Q: The target is the methylated-DNA--[protein]-cysteine S-methyltransferase of Stomatobaculum longum, possibly just one domain: MFETAALNDDFAYAVLSAVAEIPEGRVATYGQLARLIGYPKNARLVARVLSHAEYYGDYPCHRVVNATGRLAPG

The starting minibinder has 75 residues: SKREHIKEIYEEVKKYTDKISEEVVEEIYNIVKEAKNKQEAYRKAFKVIRRNGLEMKILIFIIKRIGKLVPGKFQ

This is the structural model for those sequences.
């Protein structure tokens, strides 16, 4: 029984640990990361973690892209 | 105790997946106990989760359970 996704340190570190595993020269979408961490409908929360990634450490966030190739409005 | 913590966590996780073992829980437990912060714990333990074909939700559950079972760890 796993809890609903929420913006907290555990969720953030889980997201960023997955980001850290993206190989150089490759990219992942916000949706792909959300699915990988078990919260497939929470790409918006993933994006919010990435916007504050520097708070949690040094992560290769440039390897994460929007599926449309543009930043979401907002 | 460590052994009791590992068994308790294992019993809870095995209800949701057959891919967990006490050995895997112990590996994550040791990583978390030795980690200086949550960043290190998650980075190292994520590799264990992937190696064993487990979902990240399980890692989050295990780390939060360890934080509740071990006084002062990450809180």
């Amino acid at each position: 029984m796993f809890e609903t996704a929420a913006l907290n340190d555990d969720f953030a570190y889980a997201v960023l640990s997955a980001v850290a595993e993206i190989p150089e020269g490759r990219v992942a979408t916000y949706g792909q990361l959300a699915r990988l961490i078990g919260y497939p409908k929470n790409a918006r929360l993933v994006a919010r973690v990435l916007s504050h990634a520097e708070y949690y450490g040094d992560y290769p966030c440039h390897r994460v892209v929007n599926a449309t190739g543009r930043l979401a409005p907002g | 105790s460590k052994r009791e913590h590992i068994k308790e966590i294992y019993e809870e996780v095995k209800k949701y997946t057959d891919k967990i073992s006490e050995e895997v829980v112990e590996e994550i437990y040791n990583i978390v106990k030795e980690a200086k912060n949550k960043q290190e714990a998650y980075r190292k333990a994520f590799k264990v989760i992937r190696r064993n074909g487990l979902e990240m939700k399980i890692l989050i559950f295990i780390i939060k359970r360890i934080g509740k079972l071990v006084p002062g760890k990450f809180q």

Where do they meet?

A: Binder helix 3 lies against target D10, Y13, A14, S17 and E21, a helical surface mixing acidic and nonpolar groups. Binder helix 4 reaches target F2, E3 and I37 to Y39, and helix 1 meets the target's N-terminus. All structures and binding changes here are computed, not measured. Each design is compared with the template, meaning the best binder so far.

Q: Is K38N with Q39W an upgrade?

A: No, a large predicted downgrade. In the template, binder K38 forms a salt bridge with target D10, and binder Q39 hydrogen-bonds to target Y59. Asparagine lacks the charge and tryptophan adds bulk, so either could be responsible.

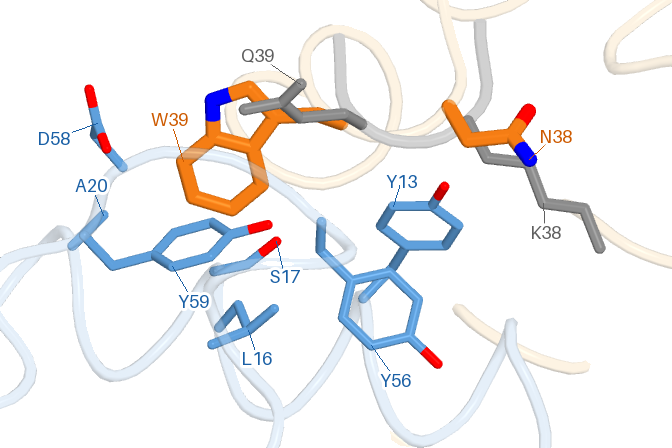
Q39W and K38N, with old side chains gray, new ones orange, and target residues including Y13 and Y59 blue. Dashes in these pictures mark polar contacts in a single prediction; the text follows the consensus of the predictions, so the two can differ.

Q: Quick sanity check on Y42V with I60M: gain, loss, or wash?

A: A heavy predicted loss. Binder Y42 hydrogen-bonds to target D10 and rests against target Y13 and A14, the last also touched by binder I60. Valine has neither tyrosine's reach nor its hydroxyl, which may leave that patch uncovered.

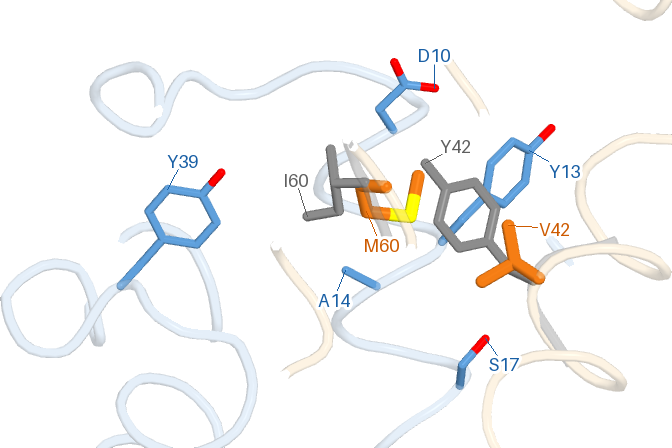
Y42V and I60M beside target D10, Y13 and A14.

Q: Rate Y42Q, R43Q and K57M: helps, hurts, or neutral?

A: Hurts badly, by prediction. Binder R43 only grazes target S17, so likelier causes are losing the ring at 42 or the lysine lying across target F2, G38 and Y39.

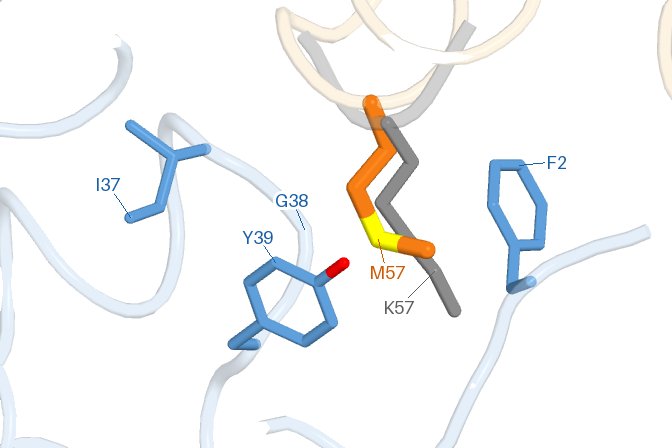
K57M beside target F2, G38 and Y39.

Q: Does Q39Y with K57Y do anything to binding at all?

A: Yes, it greatly weakens predicted binding. Stiff rings may fit poorly where flexible side chains meet target Y13 and F2, though no reliable complex emerges to confirm that.

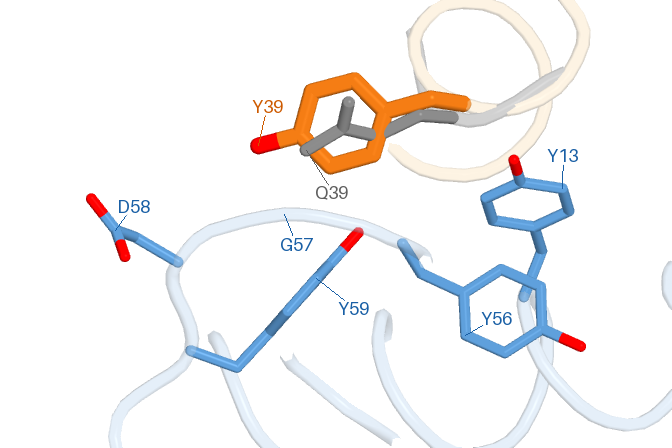
Q39Y beside target Y13 and Y59.

Q: If we make Q39E, K47R and I60Q, do we lose affinity?

A: Yes, predicted affinity falls sharply. Arginine could preserve binder K47's salt bridge with target E21. However, glutamate brings negative charge toward an acidic site, and glutamine puts a polar group against target A14.

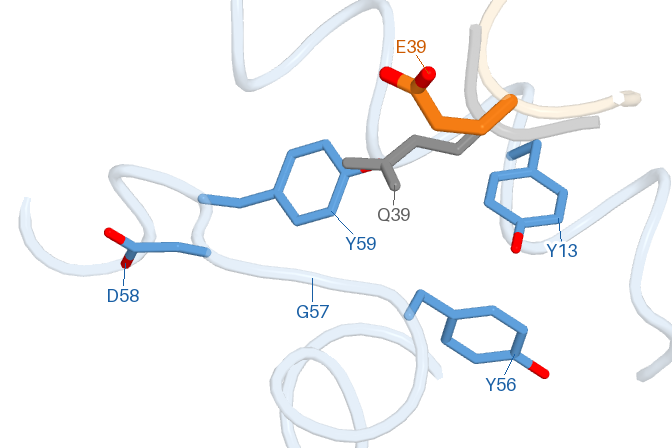
Q39E beside target Y13, D58 and Y59.

Q: Is Y42I with R43V an upgrade?

A: No, a steep modelled downgrade. Isoleucine probably cannot cover target D10, Y13 and A14 as tyrosine does, and two adjacent beta-branched residues may also destabilize binder helix 3.

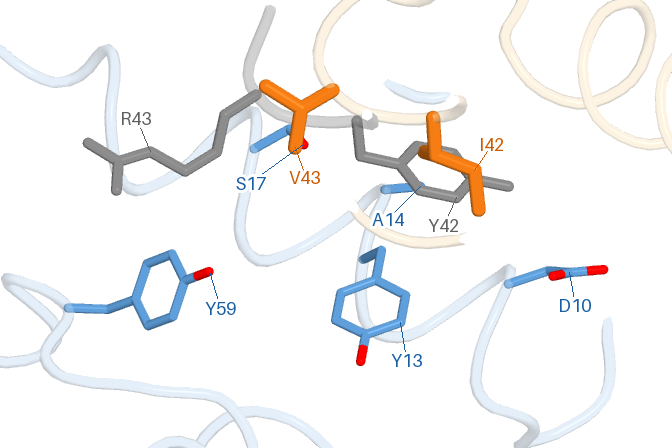
Y42I and R43V beside target D10, Y13 and S17.

Q: F46K, M56W and K57Y: gain, loss, or wash?

A: A large computed loss. Binder F46 covers target S17, A18 and E21, while binder M56 fits against target A14 and I37. A new charge and two bulky rings could disturb that fit, but their effects cannot be separated.

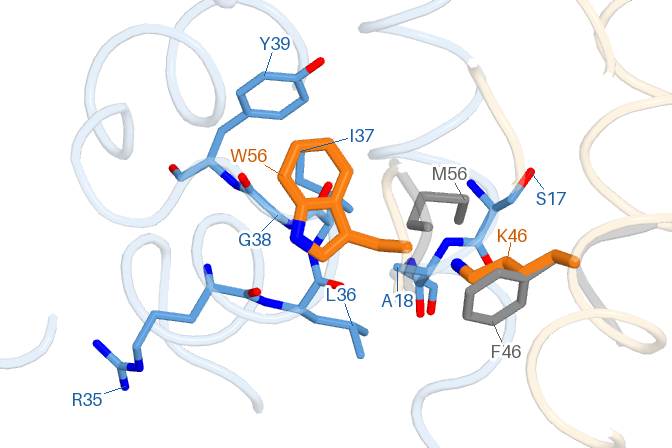
M56W and F46K overlaid on the template's pose, near target S17, A18 and I37.

Q: How would you rate K57R with F61L?

A: Neutral in the prediction, so the template stays. Binder R57 keeps lysine's contacts and adds hydrogen bonds to the backbone of target I37 and G38, while binder L61 still touches target F2. Elsewhere, binder E55 and I60 gain packing and Q39 loses some. Preserving charge and nonpolar contact seems sufficient here.

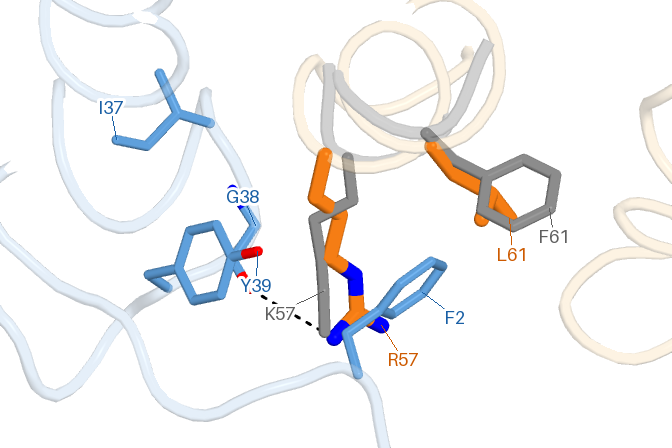
K57R and F61L beside target F2, I37 and G38.

Q: Do Y16I, K38R and I60F affect binding at all?

A: Yes, they are predicted to weaken it severely. Isoleucine cannot reproduce binder Y16's hydrogen bond to the backbone of target M1, though that bond may be dispensable. Lost ring packing, altered salt-bridge geometry or crowding at target A14 could each contribute.

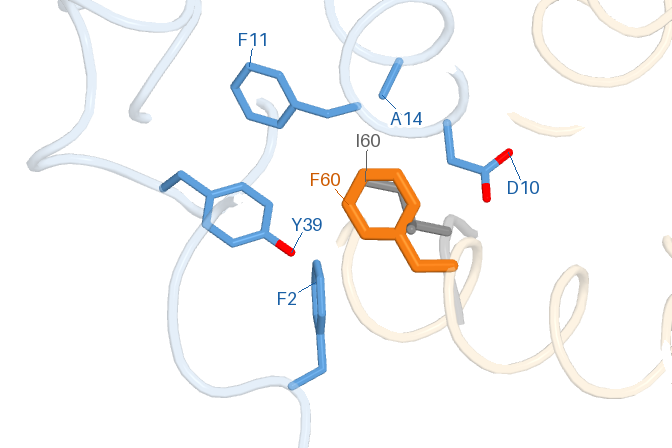
I60F beside target D10, F11 and A14.

Q: If we make Y16R, Y42D and I60Y, do we lose affinity?

A: Yes, expected affinity drops steeply. Two interface rings give way to charges, and the aspartate would sit near target D10, where repulsion is plausible.

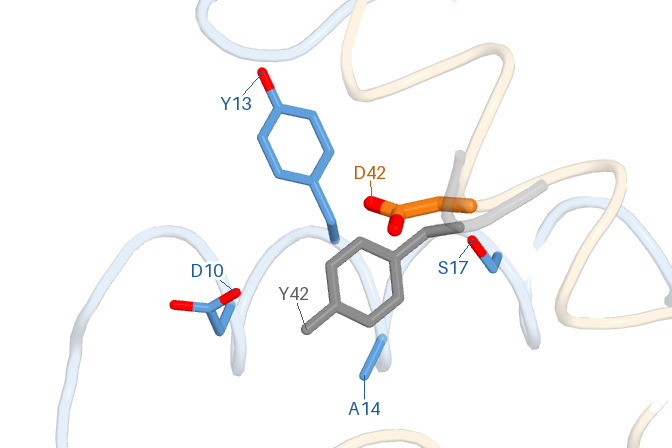
Y42D overlaid on the template's pose, near target D10, Y13 and A14.

Q: Are F46E, I58L and K64I an upgrade?

A: No, a major predicted downgrade. Binder K64's salt bridge with target E3 becomes impossible, and glutamate at 46 would face target E21. Both look costlier than the mild leucine replacement beside target F2.

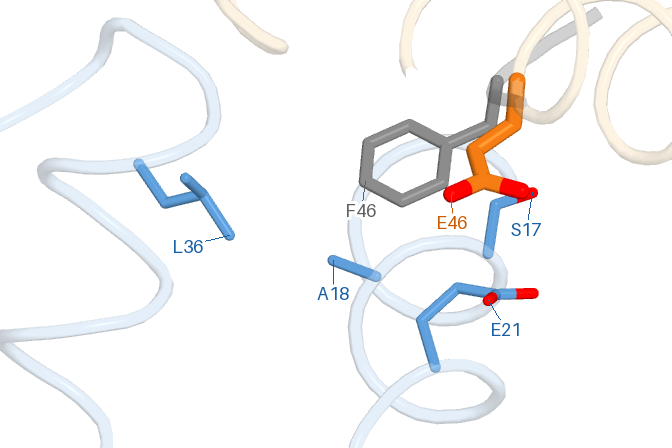
F46E beside target S17, A18 and E21.

Q: Quick check on Y16W, Y42R and K57V: gain, loss, or wash?

A: A big modelled loss. Binder Y16 and K57 both touch target F2, so that patch changes along with the one under binder Y42. Without a dependable bound structure, the cause remains open.

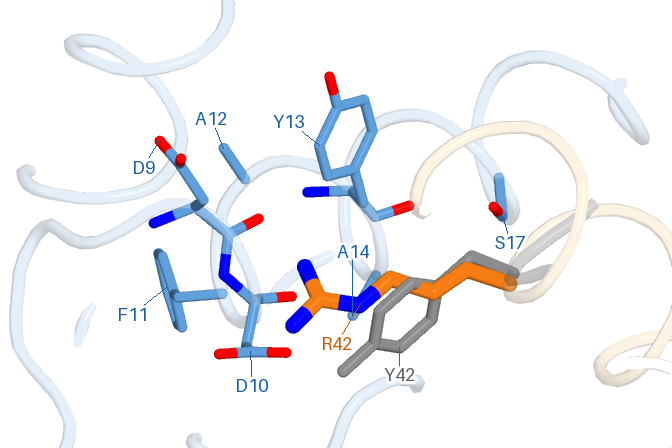
Y42R overlaid on the template's pose, near target D10 and Y13.

Q: Rate Y42W with K57R: helps, hurts, or neutral?

A: Neutral as computed, and neither is carried forward. Binder W42 still covers target D10, Y13 and A14 without tyrosine's hydrogen bond, suggesting that the aromatic face matters most. Binder R57 keeps target F2 and Y39 but not G38. Among other shifts, binder K38 loses its salt bridge, while R43 and K47 gain packing that may compensate.

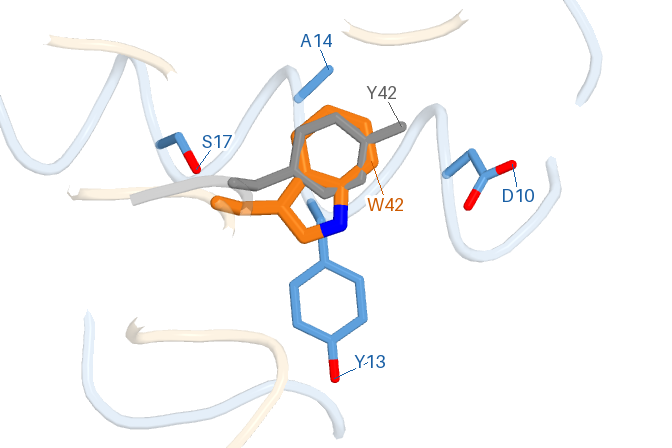
Y42W beside target D10, Y13 and A14.

Q: Does Y42K with F46E do anything to binding?

A: Yes, predicted binding is far weaker. Lysine might pair with target D10 but offers no flat surface for target Y13 and A14, and glutamate again risks repelling target E21.

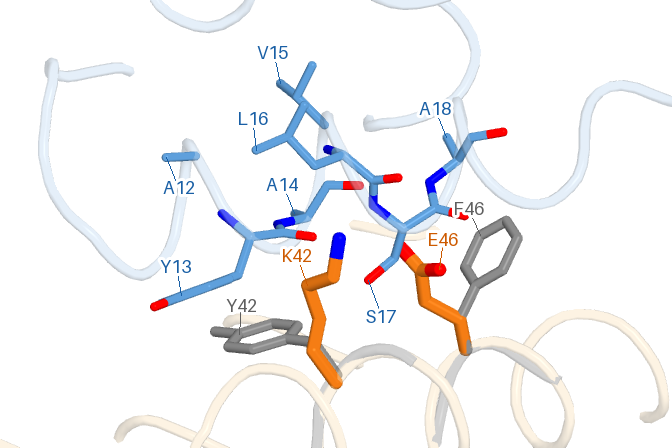
Y42K and F46E overlaid on the template's pose, near target Y13, A14 and S17.

Q: If we make A45G, E55L and F61Y, do we lose affinity?

A: No, we gain predicted affinity. In the binder's loop, L55 settles against target G38, where glutamate has no steady contact. Binder Y61 keeps target F2 and adds M1, while position 45 has no steady contact before or after. Binder R43 gains packing with target S17 and A20, and binder F46 with target L36.

Broader packing seems to outweigh losing binder Y16's hydrogen bond and K47's salt bridge, though no single replacement can take the credit. This design becomes the template.

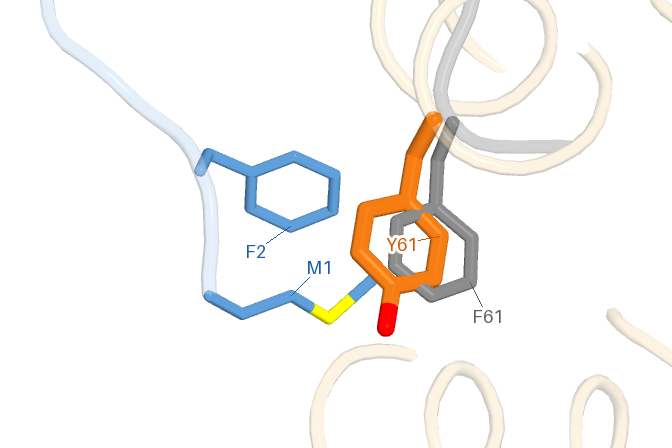
F61Y beside target M1 and F2.

Q: On that template, are Y42R, R50M and I63V an upgrade?

A: No, a severe computed downgrade. Binder R50 has no lasting target contact and I63 only brushes target D10, so suspicion falls mainly on removing the ring at 42.

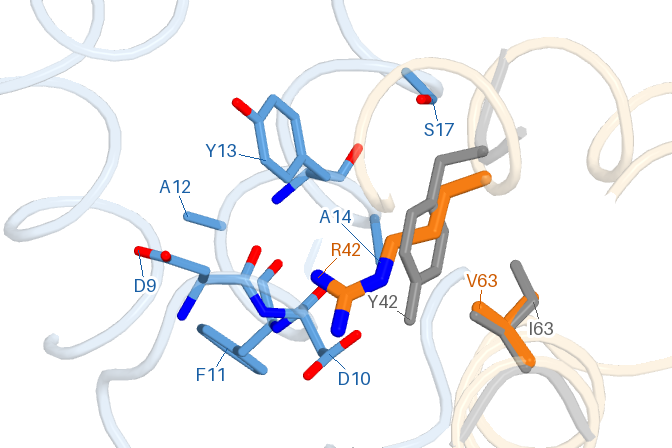
Y42R and I63V overlaid on the template's pose, near target D10, Y13 and A14.

Q: K38E, L55Y and I60Y: gain, loss, or wash?

A: A large predicted loss. Reversing the charge at binder position 38 probably turns attraction to target D10 into repulsion. The tyrosines may also crowd target G38 and A14.

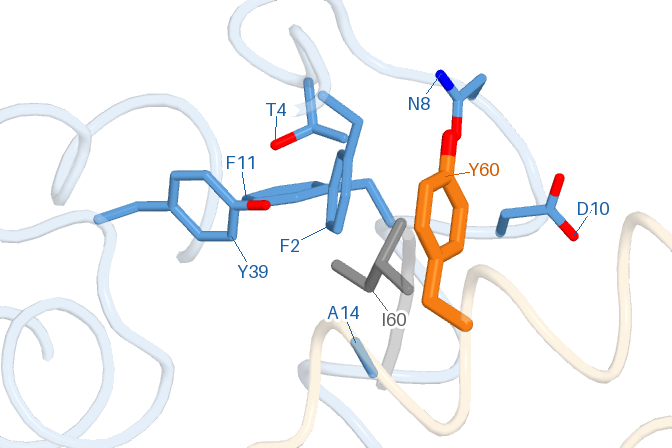
I60Y beside target D10, F11 and A14.

Q: Does E12R with K38Q rate as helpful, harmful, or neutral?

A: Very harmful, by prediction. Binder Q38 still touches target Y13, but holds target D10 by a hydrogen bond instead of a salt bridge. Binder position 12 goes from skimming target M1 to no steady contact. Binder R43 and F46 also lose packing, although K47 regains its salt bridge. The missing charge at 38 is a plausible cause, but is not isolated.

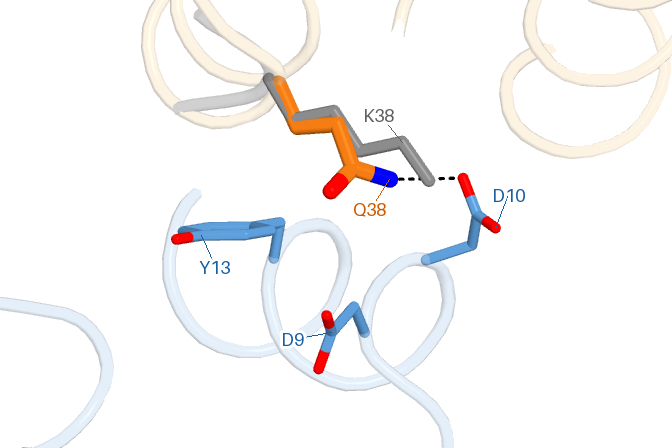
K38Q beside target D9, D10 and Y13.

Q: Does Q39K with F46T do anything to binding at all?

A: Yes, it greatly strengthens predicted binding. Yet both positions touch less: binder K39 keeps target Y13 but loses the hydrogen bond to target Y59, and binder T46 retains only target S17. Binder R43 also loses a backbone hydrogen bond with that serine.

The gains lie elsewhere. Binder K47 recovers its salt bridge with target E21, while target L36 gains packing from binder L55 and a backbone-to-backbone hydrogen bond with binder M56. Perhaps the smaller threonine lets the loop settle closer, while lysine suits the acidic surroundings. Both replacements join the template.

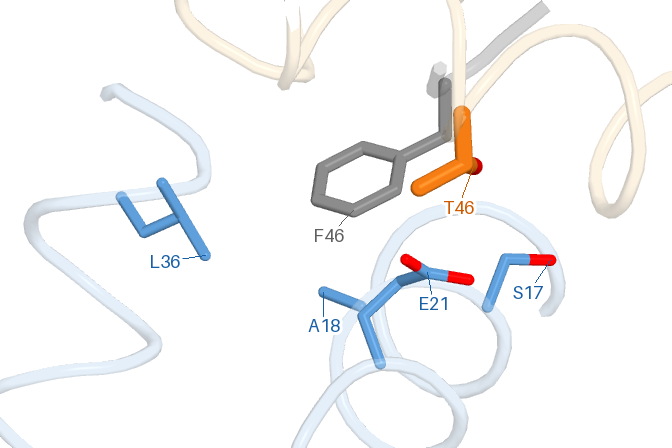
F46T beside target S17, A18, E21 and L36.

Q: Which design is best overall?

A: The one carrying Q39K, A45G, F46T, E55L and F61Y, predicted to bind far better than the start, with a confidently modelled interface: SKREHIKEIYEEVKKYTDKISEEVVEEIYNIVKEAKNKKEAYRKGTKVIRRNGLLMKILIYIIKRIGKLVPGKFQ

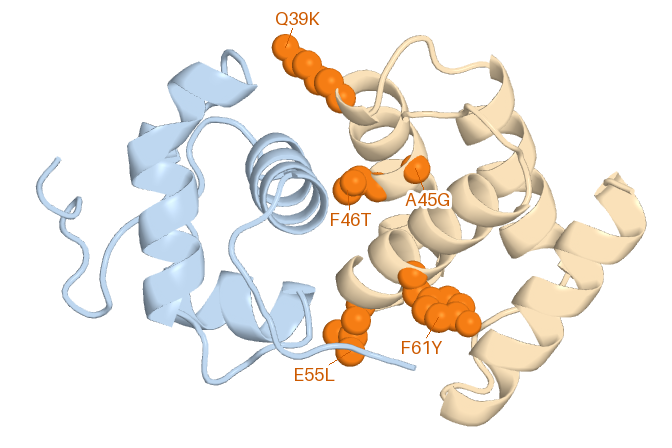
The whole final complex, with the target pale blue, the binder pale orange, and side chains that differ from the start as orange spheres.

Q: What does this target want from a binder?

A: The predictions favor an aromatic ring at binder position 42 over target D10, Y13 and A14, with lysines at 38, 47 and 64 pairing with target D10, E21 and E3, respectively. Binder Y16, I58 and Y61 cover the target's N-terminus, helped by lysine or arginine at 57. Nonpolar binder L55, M56 and I60 suit target A14 and L36 to G38, and lysine at 39 is favored together with a small, neutral threonine at 46.

They disfavor acidic residues at binder positions 38, 39, 42 and 46, nonaromatic ones at 42, and swapping I60 for something bulkier or polar. Because every design combines replacements, these preferences are inferences from the pattern.